Interviewer: The target is a ketoreductase (KR) domain-containing protein from Fusarium oxysporum: MSSYVISGVSRGIGFELLRQLSENPANSVFGLVRNKAAVETKVAAEIGRSNIYIIQADTTDPDALKKAAQVVSEKTNGTLDYIIA

The starting antibody Fv, with heavy (HC) and light (LC) chains each numbered sequentially, is: VH: EVQLQESGPSLVKPSQTLSLTCSVTGDSITNGDLSWIRKFPGNKLEYMGYISFKGSTYYHPSLKSRISITRDTSKNQYYLQLNSVTTEDTATYYCARGSYVYWGQGTSVTVSS VL: DIVLTQSPATLSVTPGDSVSLSCRASQSVGYRLHWYQQKSHESPRLLIKYGDDPYSGIPSRFSGSGSGTDFTLSINSVETEDFGMYFCQQDNTLPTTFGGGTKLEIK

Computed backbone of the complex, before any changes:
């Protein structure tokens, strides 16, 4: 089981990484986005998998990133295998 | 925006094959996984299996000998076949996409002689 | 198969009451436990993902907690539209399994 955190997953390369890494149901894939509601809806409509966890965070805001890191740590029980920017 | 709708017979005789269709609108079925789930009388939910966006299948071990899940990407439809049904297969059948945010309305199937 | 045991089977409450619904897994599912609501003649509706993450648009009175084997769905100040069935579901280990449900009904 591998855990991934990806920033900038609303479109482009980041979104495609969500798609490809989630193909293995043993992976846990965490995506950081500015608008959780829009991306959760998009992921549900377009990728259709349940091993993706979308976290609302503005990557330009250090306080938001600190809060997101805490959520990831709690969800992974302190275990995180890969970080992709 | 993505919508799923089950269709098929409401009554099937024992020993026959139950055949259901899940029609999808609002997105291509090549973009997501589809699960079949049924709810028995008494509100018990059972996961039956799924077909992935690549066309690979997984079936619940208790059903593996008699279940088939297929799709037709040109019609944007999925299919469930359940062979050799008994009255124990009486249930409401749902198709659900991905993380189960999108569910069909369900179709009620009674297996009775 | 991972067995999910929900308790109680039925909760009879008055609107405005706060309630907690339990889901216990036969082995650890980590954070991969999800909660659904199903009202009469409707399809299931996703409420909580991954133990404690409300899905977009879910009222704030719904919350989840727990990890591993013990999970709780809490409804703060039940509203009349909340009556119905509540199911937990795990997808940590195939086959995916559902709990037996808790019926929330008006007293």
């Amino acid at each position: 089981m591998s855990s991934y955190v990806i920033s900038g997953v609303s479109r482009g390369i980041g979104f495609e990484l969500l798609r490809q890494l989630s193909e293995n149901p043993a992976n846990s894939v965490f995506g950081l986005v500015r608008n959780k509601a829009a991306v959760e809806t998009k992921v549900a409509a377009e990728i259709g998998r349940s091993n993706i966890y979308i976290i609302q965070a503005d990557t330009t805001d250090p306080d938001a990133l600190k809060k997101a890191a805490q959520v990831v740590s709690e969800k992974t029980n302190g275990t995180l295998d890969y970080i992709i920017a | 925006e993505v919508q799923l709708q089950e269709s098929g017979p409401s009554l099937v005789k024992p020993s026959q094959t139950l055949s259901l269709t899940c029609s999808v609108t609002g997105d291509s079925i090549t973009n997501g996984d589809l699960s079949w789930i049924r709810k028995f009388p008494g509100n018990k939910l059972e996961y039956m299996g799924y077909i992935s966006f690549k066309g690979s299948t997984y079936y619940h071990p208790s059903l593996k000998s008699r279940i088939s899940i297929t799709r037709d990407t040109s019609k944007n439809q999925y299919y469930l076949q359940l062979n050799s049904v008994t009255t124990e297969d009486t249930a409401t059948y749902y198709c659900a996409r991905g993380s189960y945010v999108y569910w069909g309305q369900g179709t009620s199937v009674t297996v009775s002689s | 198969d991972i067995v999910l045991t929900q308790s109680p089977a039925t909760l009879s409450v008055t609107p405005g009451d706060s309630v907690s619904l339990s889901c216990r897994a036969s082995q650890s599912v980590g954070y991969r436990l999800h909660w659904y609501q199903q009202k009469s003649h409707e399809s299931p509706r996703l409420l909580i993902k991954y133990g404690d993450d409300p899905y977009s648009g879910i009222p704030s009175r719904f919350s989840g907690s727990g990890s591993g084997t013990d999970f709780t769905l809490s409804i703060n100040s039940v509203e009349t539209e909340d009556f119905g069935m509540y199911f937990c579901q795990q997808d940590n280990t195939l086959p995916t399994t559902f709990g037996g449900g808790t019926k929330l009904e008006i007293k």

Designer: Every structure and binding effect here is a computational prediction, not a measurement.

Interviewer: Is the binder predicted to be worse after two LC substitutions, R to T at position 32 and Y to R at position 50?

Designer: Yes, far worse. LC R32 hydrogen-bonds to the backbone of target P25. LC Y50 hydrogen-bonds to the backbone of target S50 and I52 and rests against N51, I52 and Y53. The mutant has no reliable pose, and neither substitution can be blamed alone.

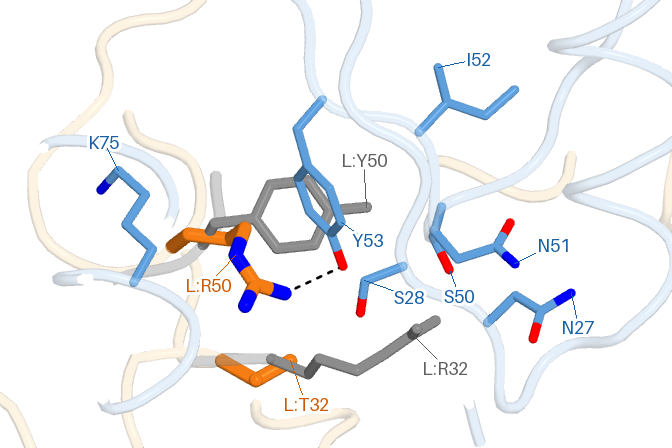
LC Y to R at position 50 and R to T at position 32 near target S50, N51 and Y53, with old side chains gray, new ones orange and target residues blue. Here and below, any dashes link polar atoms that lie close in one sampled model; the text goes by what most predictions agree on, which may be fewer bonds.

Interviewer: Is R to W at LC position 32 worth pursuing?

Designer: Not for predicted binding, which is about unchanged. The pose shifts: in place of arginine's contacts with target P25 and N51, tryptophan lies against F30 and Y53 and hydrogen-bonds to E74 and the V71 backbone. HC K54 loses its salt bridge with target E23, so gains and losses may cancel.

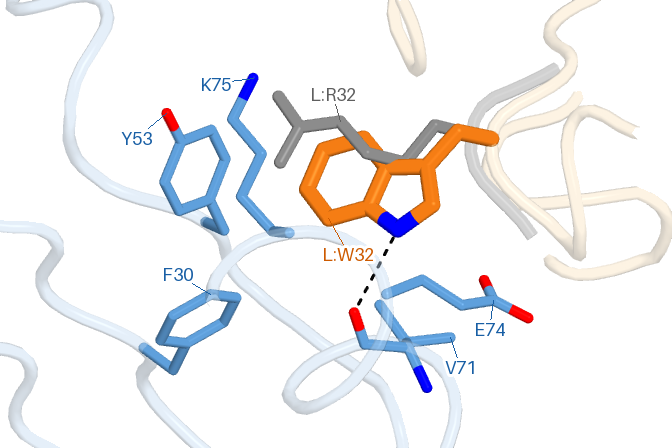
LC R to W at position 32 near target F30, Y53 and E74, with the old binder laid onto the new pose.

Interviewer: Is D to W at HC position 33, with D to L at LC position 52, an upgrade or a downgrade?

Designer: A large predicted downgrade. HC D33 sits against target R49, and LC D52 forms a salt bridge with target K75. The mutant cannot be placed reliably. Both substitutions put a hydrophobic group where an acid faces a positive charge, a plausible cost.

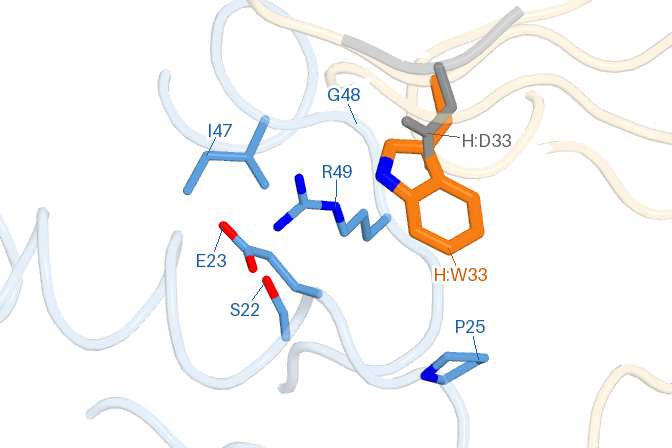
HC D to W at position 33 near target E23, G48 and R49.

Interviewer: If D to W at LC position 52 were the only difference from the parent sequence, would binding stay the same?

Designer: No, it is predicted to decrease. The pose is uncertain, but tryptophan cannot replace aspartate's salt bridge with target K75, which suggests that the charge matters.

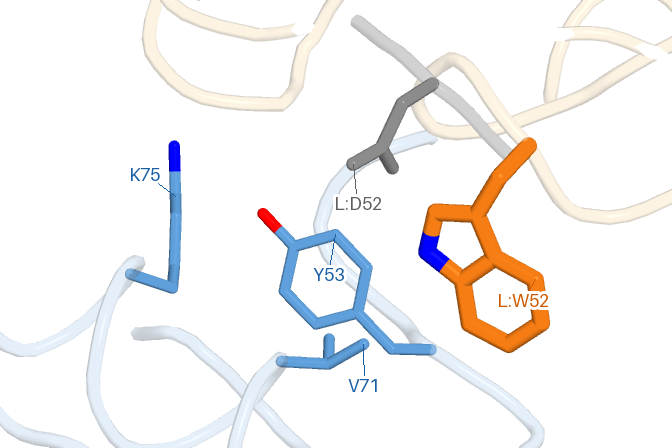
LC D to W at position 52 near target Y53, V71 and K75.

Interviewer: Suppose HC position 32 goes from G to A. Does that make a poorer binder?

Designer: Yes, a poorer one in the prediction. This glycine in the first HC loop only grazes target E46 and I47, and the mutant has no dependable pose. The contacts don't explain the loss.

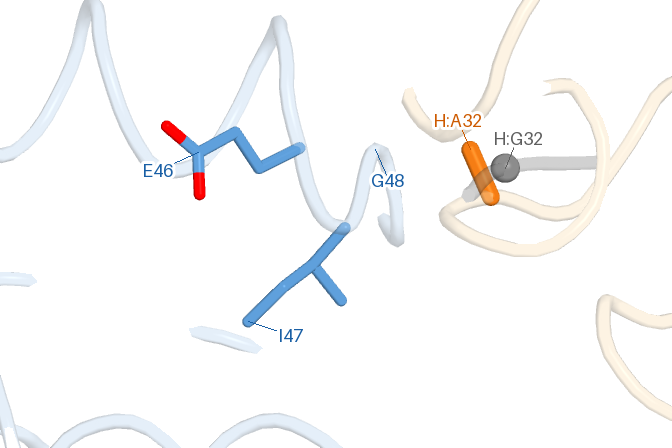
HC G to A at position 32 near target E46, I47 and G48.

Interviewer: Is the binder worse after S to G at LC position 56?

Designer: Yes, it is predicted to bind worse. The serine touches target A37 and hydrogen-bonds to E40 through both backbone and side chain. The mutant's placement is unclear, but glycine lacks the hydroxyl and may loosen the loop facing this helix.

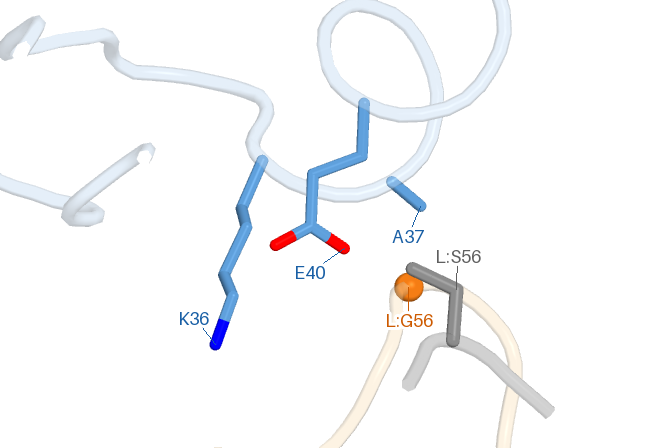
LC S to G at position 56 near target K36, A37 and E40.

Interviewer: Is an HC mutant with N to R at position 31 and R to Y at position 97 worth pursuing?

Designer: No, its predicted binding is far worse. HC N31 only brushes target R19, E46 and I47, while HC R97 hydrogen-bonds to the A45 backbone. No trustworthy pose emerges. Losing arginine's hold on that helix could matter, but the two effects can't be separated.

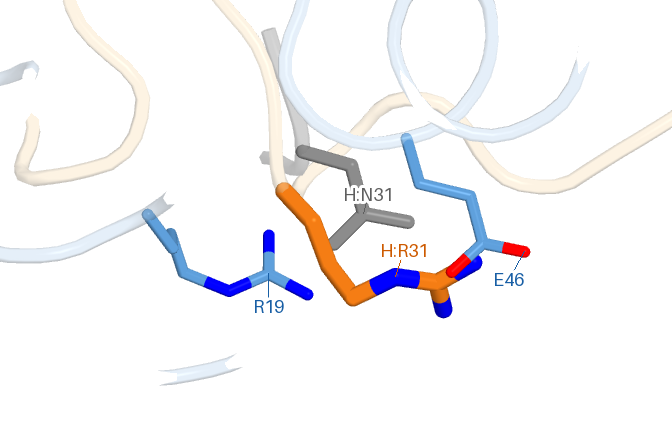
HC N to R at position 31 near target R19 and E46.

Interviewer: Upgrade or downgrade: K to W at LC position 49?

Designer: A predicted downgrade. This framework lysine has only marginal contact with target E40, and the mutant's pose is unresolved. A bulky neutral ring may suit that acidic neighbor less than a flexible positive side chain does.

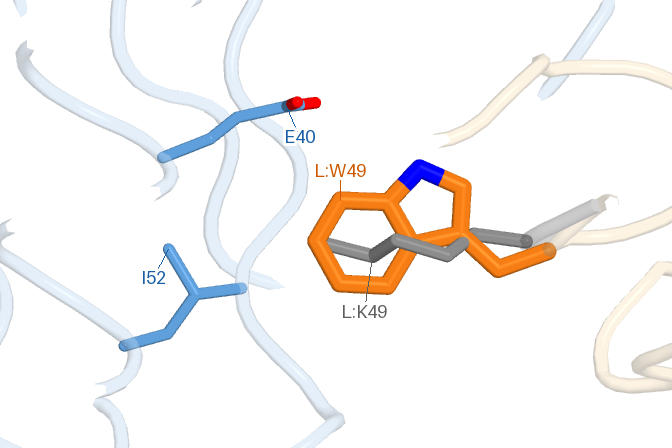
LC K to W at position 49 near target E40 and I52, with the mutant laid onto the earlier pose.

Interviewer: With only Y to F at LC position 55, does binding remain the same?

Designer: No, the predicted binding decreases. Tyrosine skims target E40, T41 and A44, whereas phenylalanine, lacking the hydroxyl, settles against E40 and A44. That closer contact doesn't account for the drop.

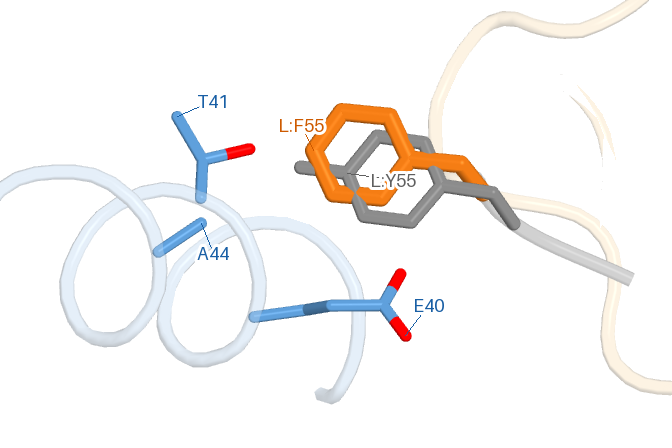
LC Y to F at position 55 near target E40, T41 and A44.

Interviewer: Suppose F to N is present at HC position 53. Is this a poorer binder?

Designer: No, it is predicted to be a better one. Phenylalanine leans on target E23 and R49, both charged, while asparagine hydrogen-bonds to R49. A small polar group probably suits that surface better than a hydrophobic ring. This mutant becomes the parent sequence.

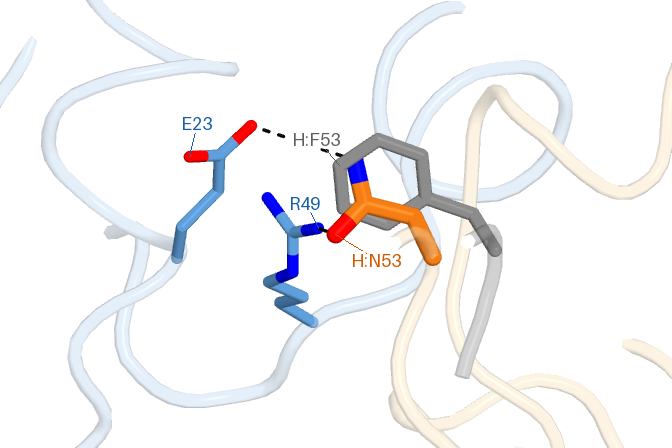
HC F to N at position 53 near target E23 and R49.

Interviewer: Is binding worse than the new parent's after P to K at LC position 54?

Designer: Yes, the prediction is worse. Either residue scarcely reaches target E40, but LC R32 loses a hydrogen bond to target S50. The effect may be indirect, with proline helping to hold the loop's shape.

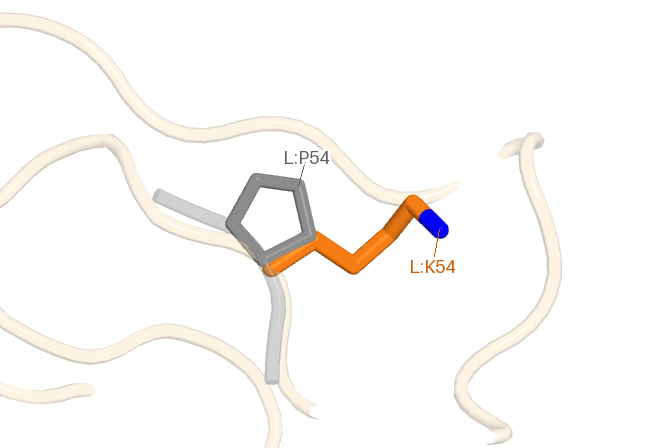
LC P to K at position 54, with no target residue close enough to be drawn.

Interviewer: Is Y to W at LC position 50 worth pursuing?

Designer: Yes, it is predicted to bind better. Tyrosine rests on target Y53, while tryptophan spreads across F30, N51, Y53 and K75. The hydrogen bond to the I52 backbone goes, but those to target S50 and K75 stay, and LC Y31 gains one to E74. The larger ring likely covers this aromatic patch on the target's strands more fully. It joins the parent sequence.

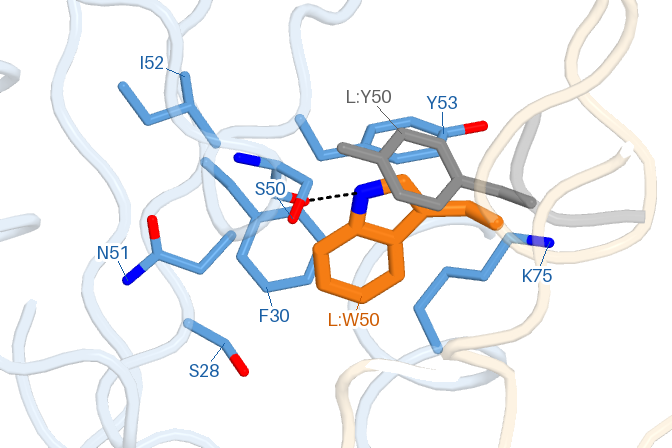
LC Y to W at position 50 near target F30, N51, Y53 and K75.

Interviewer: Is D to P at LC position 52 an upgrade or a downgrade?

Designer: A downgrade, as modelled. Aspartate now lies near the like charge of target E74 but still pairs with K75. Proline removes both interactions and hardly contacts K75. As with tryptophan here, losing the salt bridge seems costly.

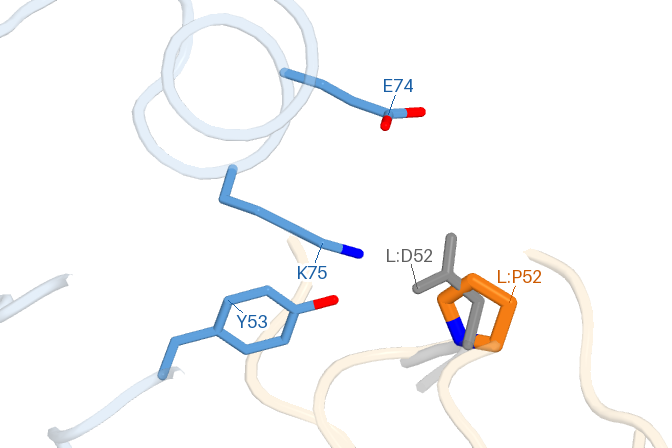
LC D to P at position 52 near target Y53, E74 and K75.

Interviewer: If Y to D at HC position 100 is the only change, does binding stay the same?

Designer: Yes, about the same in the prediction. Tyrosine makes no consistent contact, and aspartate only brushes target G48, R49 and S50. An acid near an arginine apparently adds little without forming a pair.

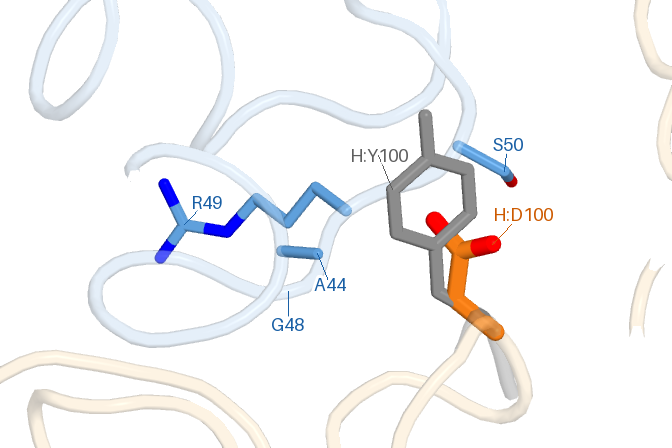
HC Y to D at position 100 near target G48, R49 and S50.

Interviewer: Suppose LC position 55 goes from Y to E. Does the binder become poorer?

Designer: No, it is expected to be about as good. Glutamate trades tyrosine's faint contacts for a like charge near target E40, and LC S56 loses contacts with A37 and E40. New hydrogen bonds, from HC D33 to target I47 and LC D53 to target Y53, may compensate.

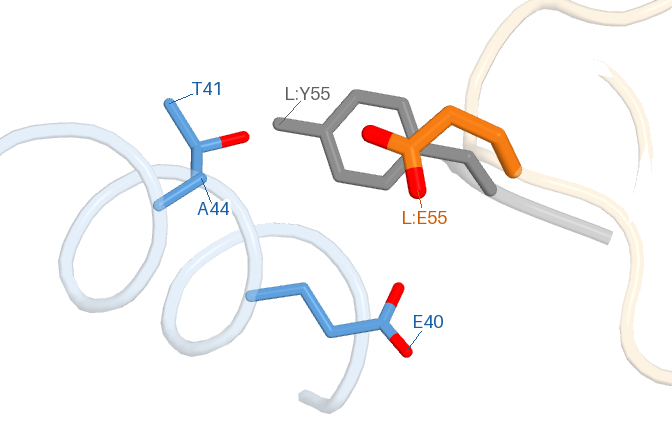
LC Y to E at position 55 near target E40, T41 and A44.

Interviewer: Is the binder worse after G to L at HC position 32 together with Y to F at LC position 55?

Designer: No, it is predicted to bind better. The light contact at HC position 32 moves from target I47 to A45, and LC F55 rests against A44. HC R97 gains a hydrogen bond to the A44 backbone, though HC V2, N31 and D33 lose contacts. Phenylalanine alone hurt an earlier parent and leucine has no separate mutant, so the credit stays with the pair. Both enter the parent sequence.

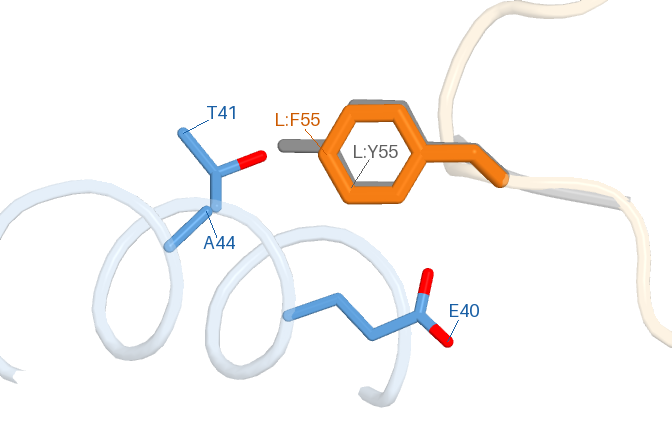
LC Y to F at position 55 near target E40, T41 and A44.

Interviewer: Is S to D at HC position 99 worth pursuing?

Designer: No, predicted binding is worse. Aspartate keeps serine's backbone hydrogen bond to target G48 and its contact with R49, and adds S50. But HC R97 loses its bond to target A45, and HC V101 and Y102 lose contact with A44. The loop's weaker hold on that helix may outweigh the gain.

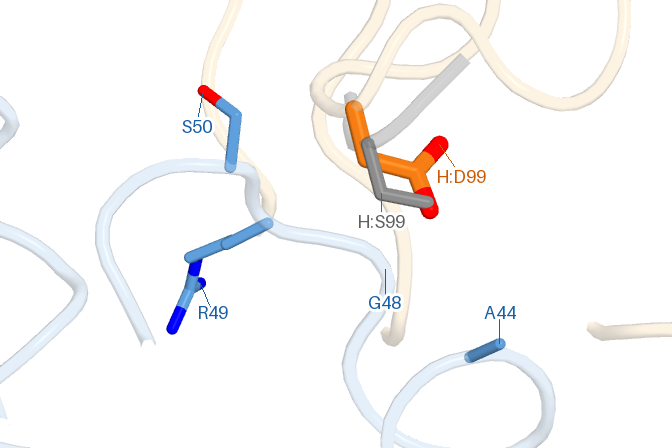
HC S to D at position 99 near target A44, G48, R49 and S50.

Interviewer: And G to L at HC position 98 with S to D at position 99: upgrade or downgrade?

Designer: Neither; the prediction is a sideways move. Both positions keep their backbone bonds to target G48, and aspartate again reaches S50, while HC N53 loses its bond to R49. Leucine seems to offset aspartate's cost, perhaps by preserving the loop's helix contacts. The parent sequence stays.

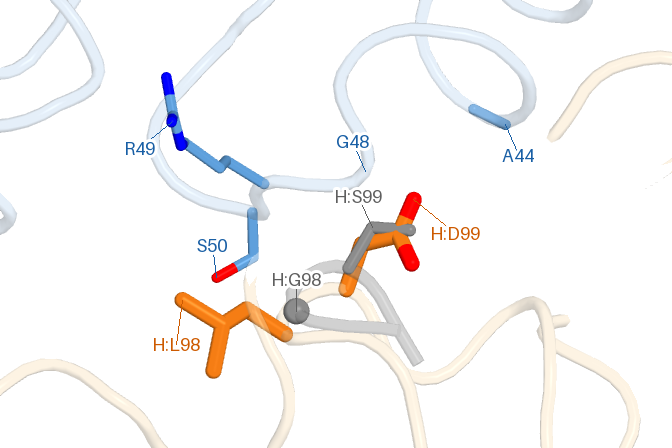
HC G to L at position 98 and S to D at position 99 near target G48, R49 and S50.

Interviewer: Which design is best overall?

Designer: The one with HC G to L at position 32 and F to N at position 53, plus LC Y to W at position 50 and Y to F at position 55. It is predicted to bind far better than the start, with a confidently modelled interface: VH: EVQLQESGPSLVKPSQTLSLTCSVTGDSITNLDLSWIRKFPGNKLEYMGYISNKGSTYYHPSLKSRISITRDTSKNQYYLQLNSVTTEDTATYYCARGSYVYWGQGTSVTVSS VL: DIVLTQSPATLSVTPGDSVSLSCRASQSVGYRLHWYQQKSHESPRLLIKWGDDPFSGIPSRFSGSGSGTDFTLSINSVETEDFGMYFCQQDNTLPTTFGGGTKLEIK

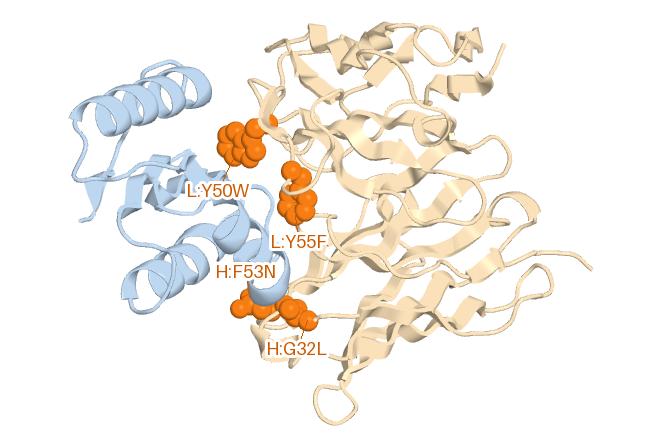
The final complex, with the target pale blue, the binder pale orange and side chains that differ from the start as orange spheres.

Interviewer: What does this target want from a binder?

Designer: The predictions favor a large aromatic at LC position 50, covering target F30 and Y53. Around target R49, they favor polar partners: asparagine at HC position 53 and the salt-bridging HC D33. They also favor an acid at LC position 52 for target K75 and serine at LC position 56 beside E40, with LC K49 and P54 left in place.

The third HC loop carries much of the remaining interface: G98 and S99 bond through their backbones to target G48, while R97, V101 and Y102 hold target A44 and A45. HC L32 and LC F55 are supported only together. The predictions argue against replacing charged partners with hydrophobic groups, adding aspartate alone at HC position 99, and assuming that a residue with little contact is free to change.